# A nanobody against the strand and helix of a DUF2007 protein

The nanobody covers a patch of a DUF2007 domain-containing protein from Bacteroidota where a β-strand runs beside a helix. The strand offers backbone groups for hydrogen bonding, and the helix presents a mixture of charged and nonpolar side chains.

Target sequence: MESHYKKIYSGNFIIIQLLSARLEEAGINPIVKDESHLGLSAVGVSDYQGEIDLYVNENEMDKAGQVIEDTLSRMKSENKD

Starting nanobody: QVQLVESGGGLVQAGGSLRLSCAASGLGYSFIPRAWFRRAPGKEREFVAAIGGYGDLTYYADSVKGRFTISRDHAKNTVSLQMNSLRPEDTAVYYCAAADYWSEDGRLPPSSMNYWGQGTRVTVSA

Folding the sequences together gives this model.
């Protein structure tokens, strides 16, 4: 099922929902994994405070990457100083 | 195997400019964020700048905003860092790095990088 899935984004829930919606519009069905609840005893592995991971199939990485970067770029340009 | 090779380091006087380049080979996907980090003597590696796989999404550390520009040449598979208005505190070994994914707001801690170059030394004299 997930043997060819790779992480493509890690971030907060709001951004993950937006990215997932944009990926689905492009015909890509991502997997969302909530790492914020990954064992509170998992010391020193990574920063899990509110971070959620997004995975896509390996063969979808380039198309998904374009969708993600386009979406993030539009958000950044809309956030004025 | 992925190889990242930095070039362009050297000695420059304060107020001067340098351009660093990072050539990459063996990257499996076009969507691979590329970044520059630096390590000053006796300090931890710190983030400098990042650029997306498709070219237009960029992020900078506050300490270099307005002075440094990251850019990407897709035809040559190189990433460059133009460093202007250099200061003695910019003295460091500069590392090119690449990750398999983006993190929120372009935050790219060293632990999120999958690939590292050997580094190129930049010395800025007063």
């Amino acid at each position: 099922m997930e043997s060819h899935y790779k992480k493509i984004y890690s971030g907060n829930f709001i951004i993950i929902q937006l990215l997932s919606a944009r990926l689905e519009e492009a015909g890509i069905n991502p997997i969302v994994k909530d790492e914020s609840h990954l064992g509170l005893s998992a010391v020193g592995v990574s920063d899990y405070q509110g971070e959620i991971d997004l995975y896509v199939n390996e063969n979808e990485m380039d198309k998904a990457g374009q969708v993600i970067e386009d979406t993030l770029s539009r958000m950044k340009s809309e956030n004025k100083d | 195997q992925v190889q990242l090779v930095e070039s362009g380091g050297g000695l420059v006087q304060a107020g001067g400019s340098l351009r660093l380049s990072c050539a990459a080979s063996g990257l499996g996907y076009s969507f691979i964020p590329r970044a520059w980090f630096r390590r000053a003597p006796g300090k931890e590696r710190e983030f400098v700048a990042a650029i997306g796989g498709y070219g237009d999404l960029t992020y900078y550390a506050d300490s270099v905003k307005g002075r440094f520009t990251i850019s990407r040449d897709h035809a040559k598979n190189t990433v460059s860092l133009q460093m202007n208005s250099l200061r003695p505190e910019d003295t460091a070994v500069y590392y090119c790095a690449a990750a398999d994914y983006w993190s929120e707001d372009g935050r790219l801690p060293p632990s999120s990088m999958n690939y590292w170059g050997q580094g190129t030394r930049v010395t800025v004299s007063a």

All structures and binding effects here are computed, not measured. Numbering runs sequentially along each chain and follows no antibody scheme. Each step makes one or more swaps in the reference, the best design so far.

At the outset, the binder's CDR3 lies along the target strand, while CDR1 and CDR2 mostly cover the helix.

## The strand edge and its surroundings

The E104D variant's predicted affinity stays about level with the reference. In CDR3, E104 pairs its backbone with target S10 and hydrogen bonds to target N12. The shorter aspartate keeps those bonds, adds one to target Y9 and rests on G11. The new contacts bring no clear gain, so the swap is set aside.

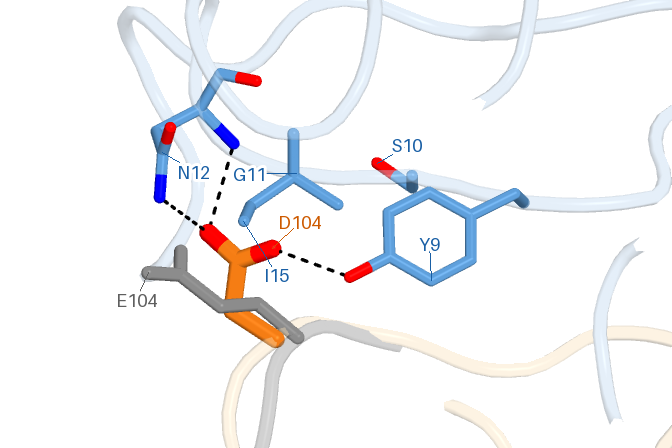
E104D beside target Y9, S10, G11, N12 and I15, with the old side chain gray, the new one orange and target residues blue. Throughout, dashed lines are the polar contacts of just the one model drawn; some don't hold up in repeat predictions, and the text doesn't count them.

Modelling S30K/W102V against the target places it below the reference. S30 in CDR1 makes a backbone hydrogen bond to target D62. W102 in CDR3 spans the site, pairing its backbone with target I8 and S10 while touching Y9 on the strand and E69 and L72 on the helix. The variant cannot be placed reliably. Valine is probably too small to bridge that distance, though the lysine may share the blame.

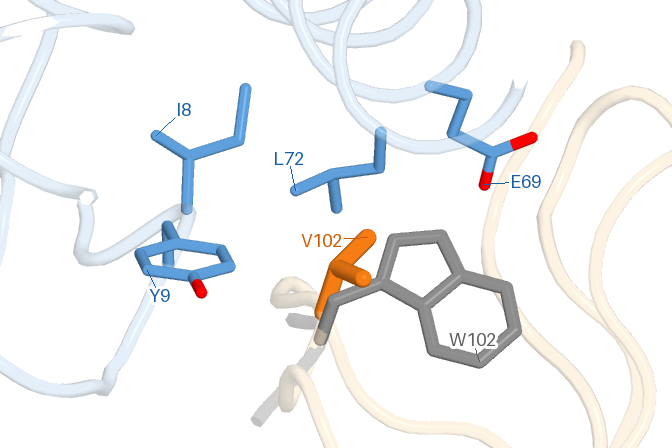
W102V with target I8, Y9, E69 and L72.

Consider T58D/Y101Q, which leaves predicted binding essentially unchanged. In CDR2, D58 keeps threonine's backbone hydrogen bond to target K76 and adds a salt bridge to it. In CDR3, Q101 still lies against target K7 and I8 but loses tyrosine's contacts with Y9 and S10. A gain may be cancelling a loss, and neither swap is kept.

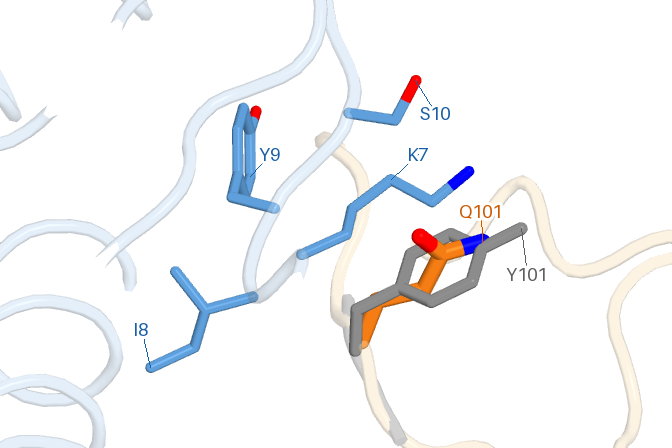
Y101Q along target K7, I8, Y9 and S10.

Computationally, the binder carrying G53R/W102Y binds less well than the reference. G53 in CDR2 has its backbone hydrogen bonded to target E69, and W102 bonds to the same glutamate. No dependable model of the new complex emerges. Arginine may crowd a spot where glycine sits close to the helix, or tyrosine may fail to reproduce the indole's fit.

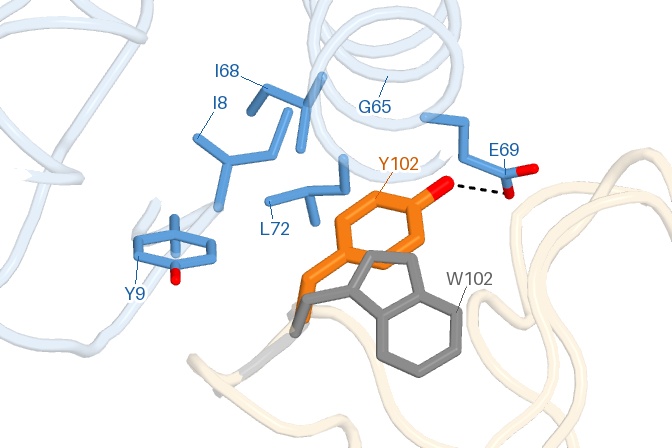
W102Y among target I8, Y9, G65, I68, E69 and L72.

## CDR3 and the target's loops

With E104Q, affinity is expected to stay near that of the reference. Glutamine preserves the bonds to target S10 and N12 and also leans on G11 and I15. In this pose, the negative charge at binder position 104 appears dispensable. The reference is unchanged.

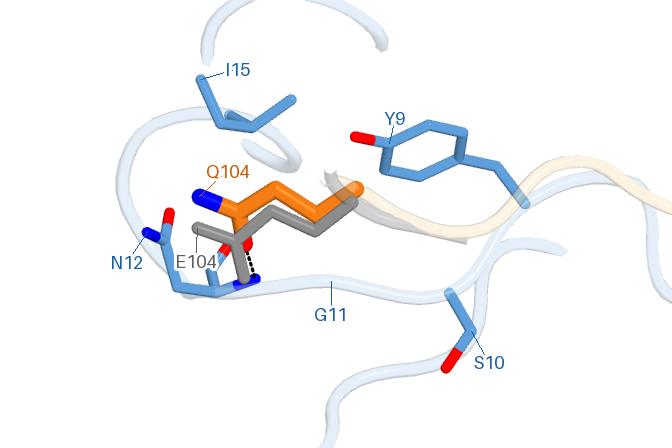
E104Q near target Y9, S10, G11, N12 and I15.

The calculation puts R107Y level with the reference. Neither arginine nor tyrosine at this CDR3 position holds a lasting contact with the target, which probably explains the indifference. Arginine stays.

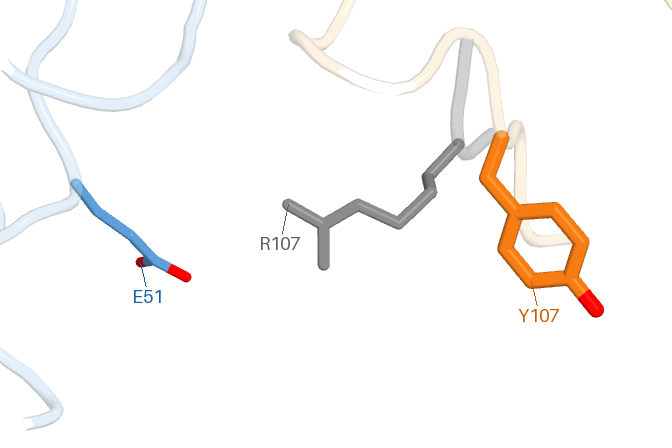
R107Y shown with target E51.

## Along the helix and across to the strand

Now take Y54F/G55L/E104D. It helps predicted binding and becomes the reference, with the nanobody sitting in a shifted pose. In CDR2, Y54 lies over target G65, Q66 and E69 and hydrogen bonds to D62. F54, lacking the hydroxyl, settles farther along the helix among target L72, M75 and K76, also touching I15 and bonding through its backbone to K76. That largely nonpolar patch should suit a phenyl ring. Binder position 55 goes from grazing target E69 to grazing K76, and D104 engages target Y9, G11 and N12.

CDR1 moves too. Binder Y29 now covers target G65 and E69, and the backbone of binder S30 bonds to E69 as that of G53 lets go. Binder F31 leaves target I8 and G65. Since E104D alone is neutral, the CDR2 swaps are probably involved, but no single swap can take the credit.

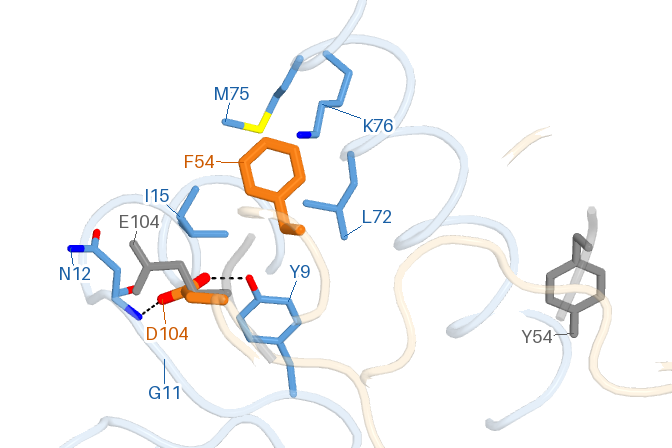
E104D and Y54F with target Y9, G11, N12, I15, L72, M75 and K76.

In the model, the binder carrying Y29S binds comparably to this reference. The CDR1 ring's packing against target G65 and E69 gives way to a serine hydrogen bond to E69. Binder S30, F31 and W102 each lose a contact with that glutamate, while D104 gains contacts with target Y9, N12 and I15. These adjustments may offset one another, and tyrosine is retained.

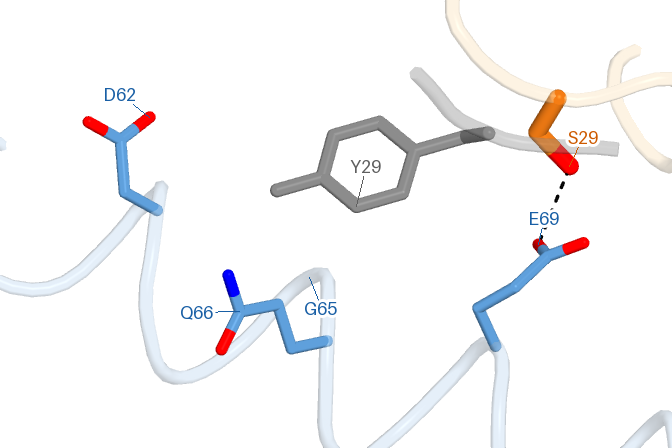
Y29S facing target D62, G65, Q66 and E69.

The S30R/Y101W/D104N variant's predicted affinity sinks far below the reference. The swaps reach three places at once: S30 at target E69, Y101 over target K7, I8 and S10, and D104 at target Y9, G11 and N12. With no trustworthy pose to inspect, the added bulk at the first two positions cannot be separated from the altered hydrogen bonding at the third.

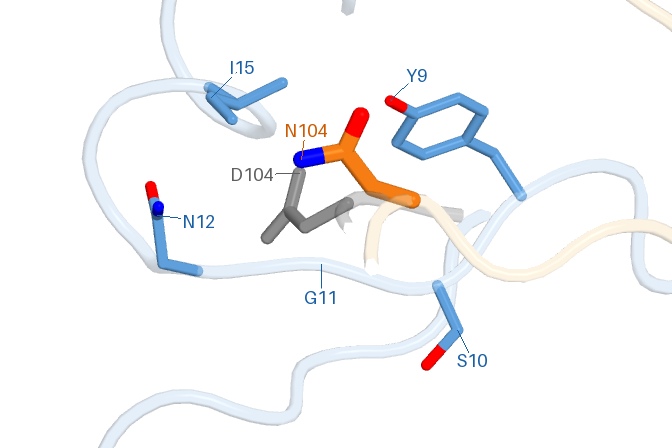
D104N beside target Y9, S10, G11, N12 and I15.

Evaluated on its own, D104A is predicted to fall below the reference, and its placement on the target is uncertain. Aspartate hydrogen bonds to target Y9 and the backbone of N12, whereas alanine's methyl group can form no such bonds. This isolated swap suggests that the turn at the end of the target strand favors a polar partner.

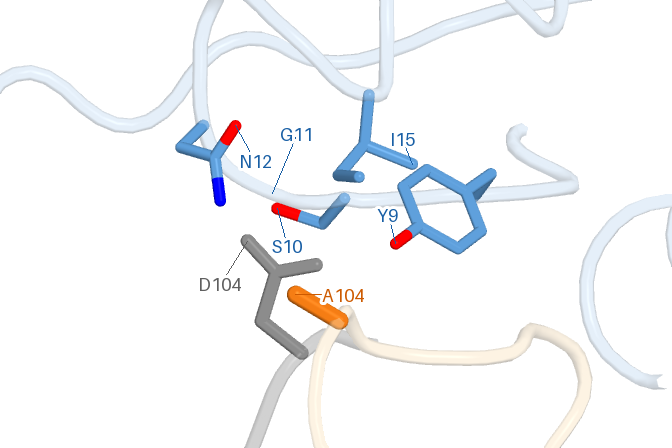
D104A with target Y9, S10, G11, N12 and I15.

## The helix face and the contacts around it

Turn to F31L in CDR1. It improves modelled binding and is carried forward. Leucine keeps the backbone hydrogen bond to target E69 and the packing against E69, L72 and S73, giving up only phenylalanine's contact with K76. A smaller, branched side chain may sit more comfortably on the helix, but the contacts alone do not explain the gain.

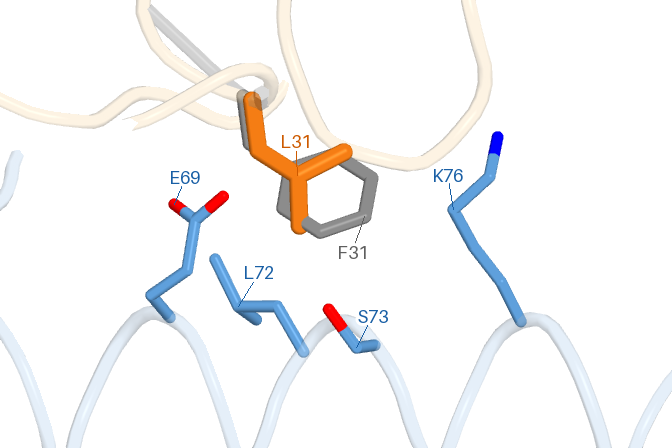
F31L against target E69, L72, S73 and K76.

By computation, the binder carrying F54Y/D104A binds far less well than the reference, and it finds no convincing pose. Tyrosine would bring a hydroxyl into the patch that F54 occupies among target I15, L72, M75 and K76, while alanine removes the polar side chain facing target Y9 and N12. D104A is already unfavorable alone, so any extra cost from the hydroxyl is plausible but unproven.

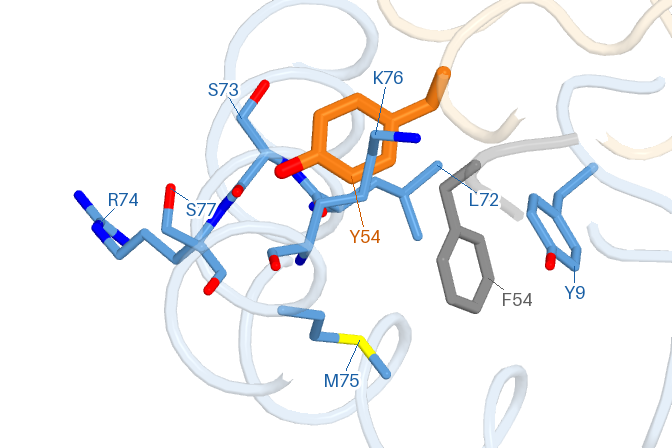
F54Y, with the variant laid onto the earlier design's pose, near target Y9, L72, S73, R74, M75, K76 and S77.

The computed affinity of S30R stays about where the reference is. Serine bonds to target E69 through both backbone and side chain, and arginine keeps only the backbone bond, forming no salt bridge despite its charge. The main chain seems to matter most here, so S30R by itself is an unlikely cause of the earlier drop with S30R/Y101W/D104N. Serine remains.

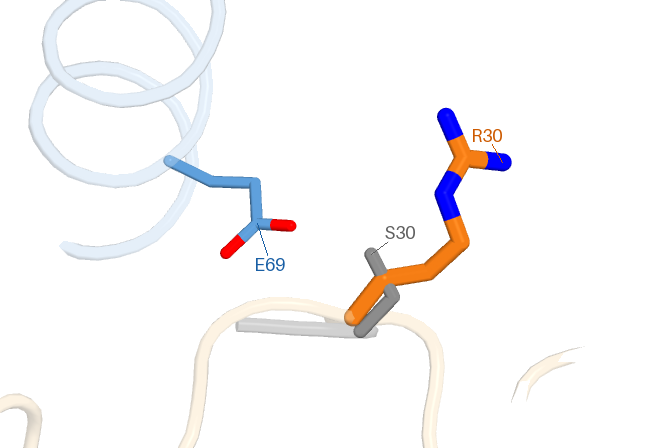
S30R next to target E69.

Modelling places F54P/W102L/D104I far below the reference, without a reliable arrangement of the two proteins. Proline removes the ring lying on target L72 and M75 and constrains the CDR2 backbone. Leucine replaces an indole that reaches from target I8 and Y9 to G65, I68, E69 and L72. Isoleucine offers nothing polar to target Y9 and N12. Any of these losses could contribute.

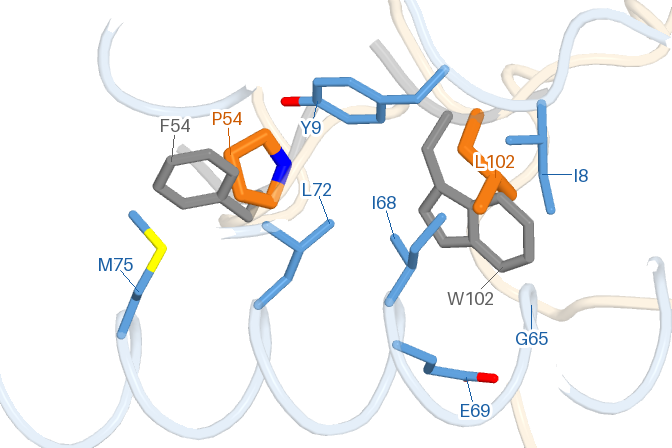
W102L and F54P with target I8, Y9, G65, I68, E69, L72 and M75.

## The rim of the interface

Look at L55Q/D104A, which hurts predicted binding. In CDR2, leucine only brushes target K76, and glutamine makes similarly light contact with K76 and N79. A104 pairs its backbone with target S10 but loses aspartate's contacts with Y9, G11 and N12, and binder L31 loses its backbone bond to target E69. The result fits the earlier cost of alanine, leaving the effect of L55Q unresolved.

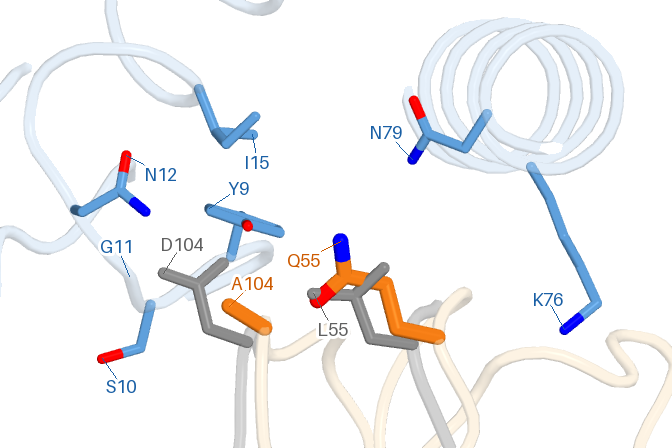
D104A and L55Q with target Y9, S10, G11, N12, I15, K76 and N79.

Computationally, the binder carrying Y101H/S103V compares favorably with the reference and replaces it. These swaps flank W102 in CDR3. Histidine keeps tyrosine's packing on target K7 and I8 but not S10. Valine trades serine's hydrogen bond to the target S10 backbone for a glancing contact with Y9 and S10.

The new packing appears elsewhere, as binder L55 settles onto target K76 and N79 and binder R107 onto target G11. Valine's preference for an extended backbone may steady CDR3 against the strand, although neither swap is tested alone.

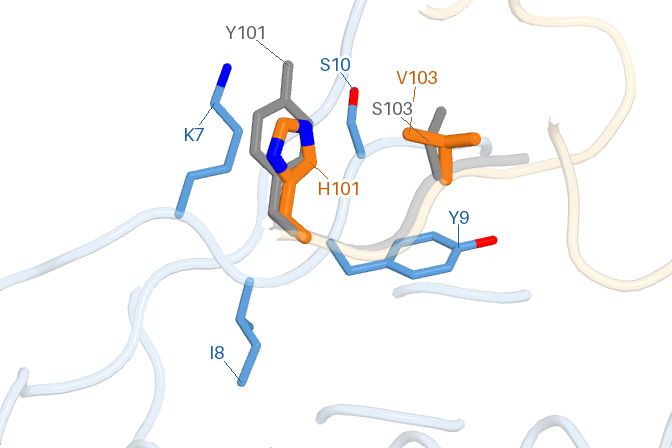
Y101H and S103V along target K7, I8, Y9 and S10.

When Y29S is made in this background, predicted affinity drops far below the reference. Here Y29 lies across target G65, Q66 and E69 and hydrogen bonds to the backbone of D62, and the serine variant has no well-defined pose. The same swap is neutral in the earlier reference, where tyrosine touches only G65 and E69. The interface has apparently come to depend more on this ring, so tolerance in one background need not carry over to another.

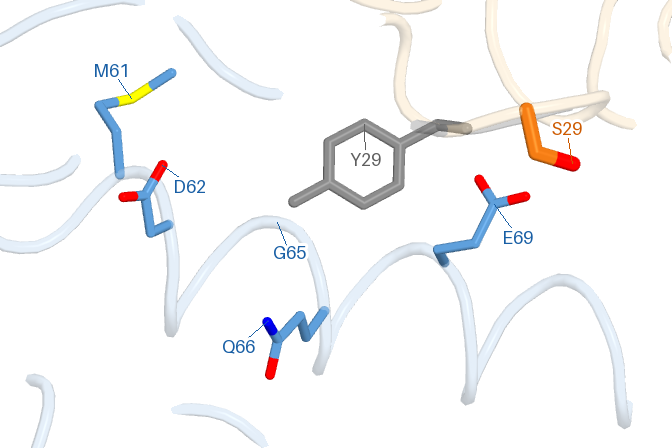
Y29S, with the variant laid onto the earlier design's pose, beside target M61, D62, G65, Q66 and E69.

## The whole interface

The best design carries F31L/Y54F/G55L/Y101H/S103V/E104D. It is predicted to bind far better than the starting nanobody, with moderate confidence in the modelled interface.

Final sequence: QVQLVESGGGLVQAGGSLRLSCAASGLGYSLIPRAWFRRAPGKEREFVAAIGGFLDLTYYADSVKGRFTISRDHAKNTVSLQMNSLRPEDTAVYYCAAADHWVDDGRLPPSSMNYWGQGTRVTVSA

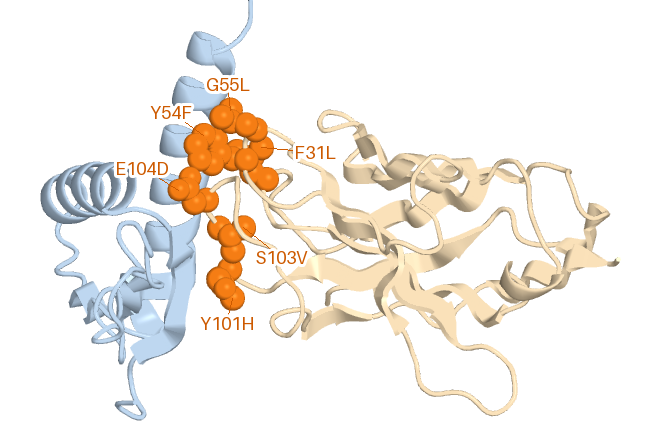
The whole final complex, with the target pale blue, the binder pale orange and side chains that differ from the start as orange spheres.

The predictions favor a binder that holds strand and helix together. At the center, binder W102 pairs its backbone with target I8 and S10 and lays its indole against the helix. Every variant replacing it fares worse, though always with other swaps present. Binder position 104 favors a hydrogen-bonding side chain near target Y9 and N12. Glutamate, glutamine and aspartate are comparable in the starting pose, while in the shifted pose every variant lacking aspartate loses ground, including alanine alone. Beside these, H101 and V103 are favored as a pair.

On the helix, the models favor CDR1 backbone bonds from positions 30 and 31 to target E69, with tyrosine at 29 and leucine at 31. In CDR2, phenylalanine at 54 covers target L72 and M75, L55 rests on target K76 and N79, and D56 forms a salt bridge with that lysine. The predictions argue against shrinking W102, making position 104 nonpolar or removing the ring at 29 from the final design, and, less directly, against tyrosine or proline at 54 in the shifted pose.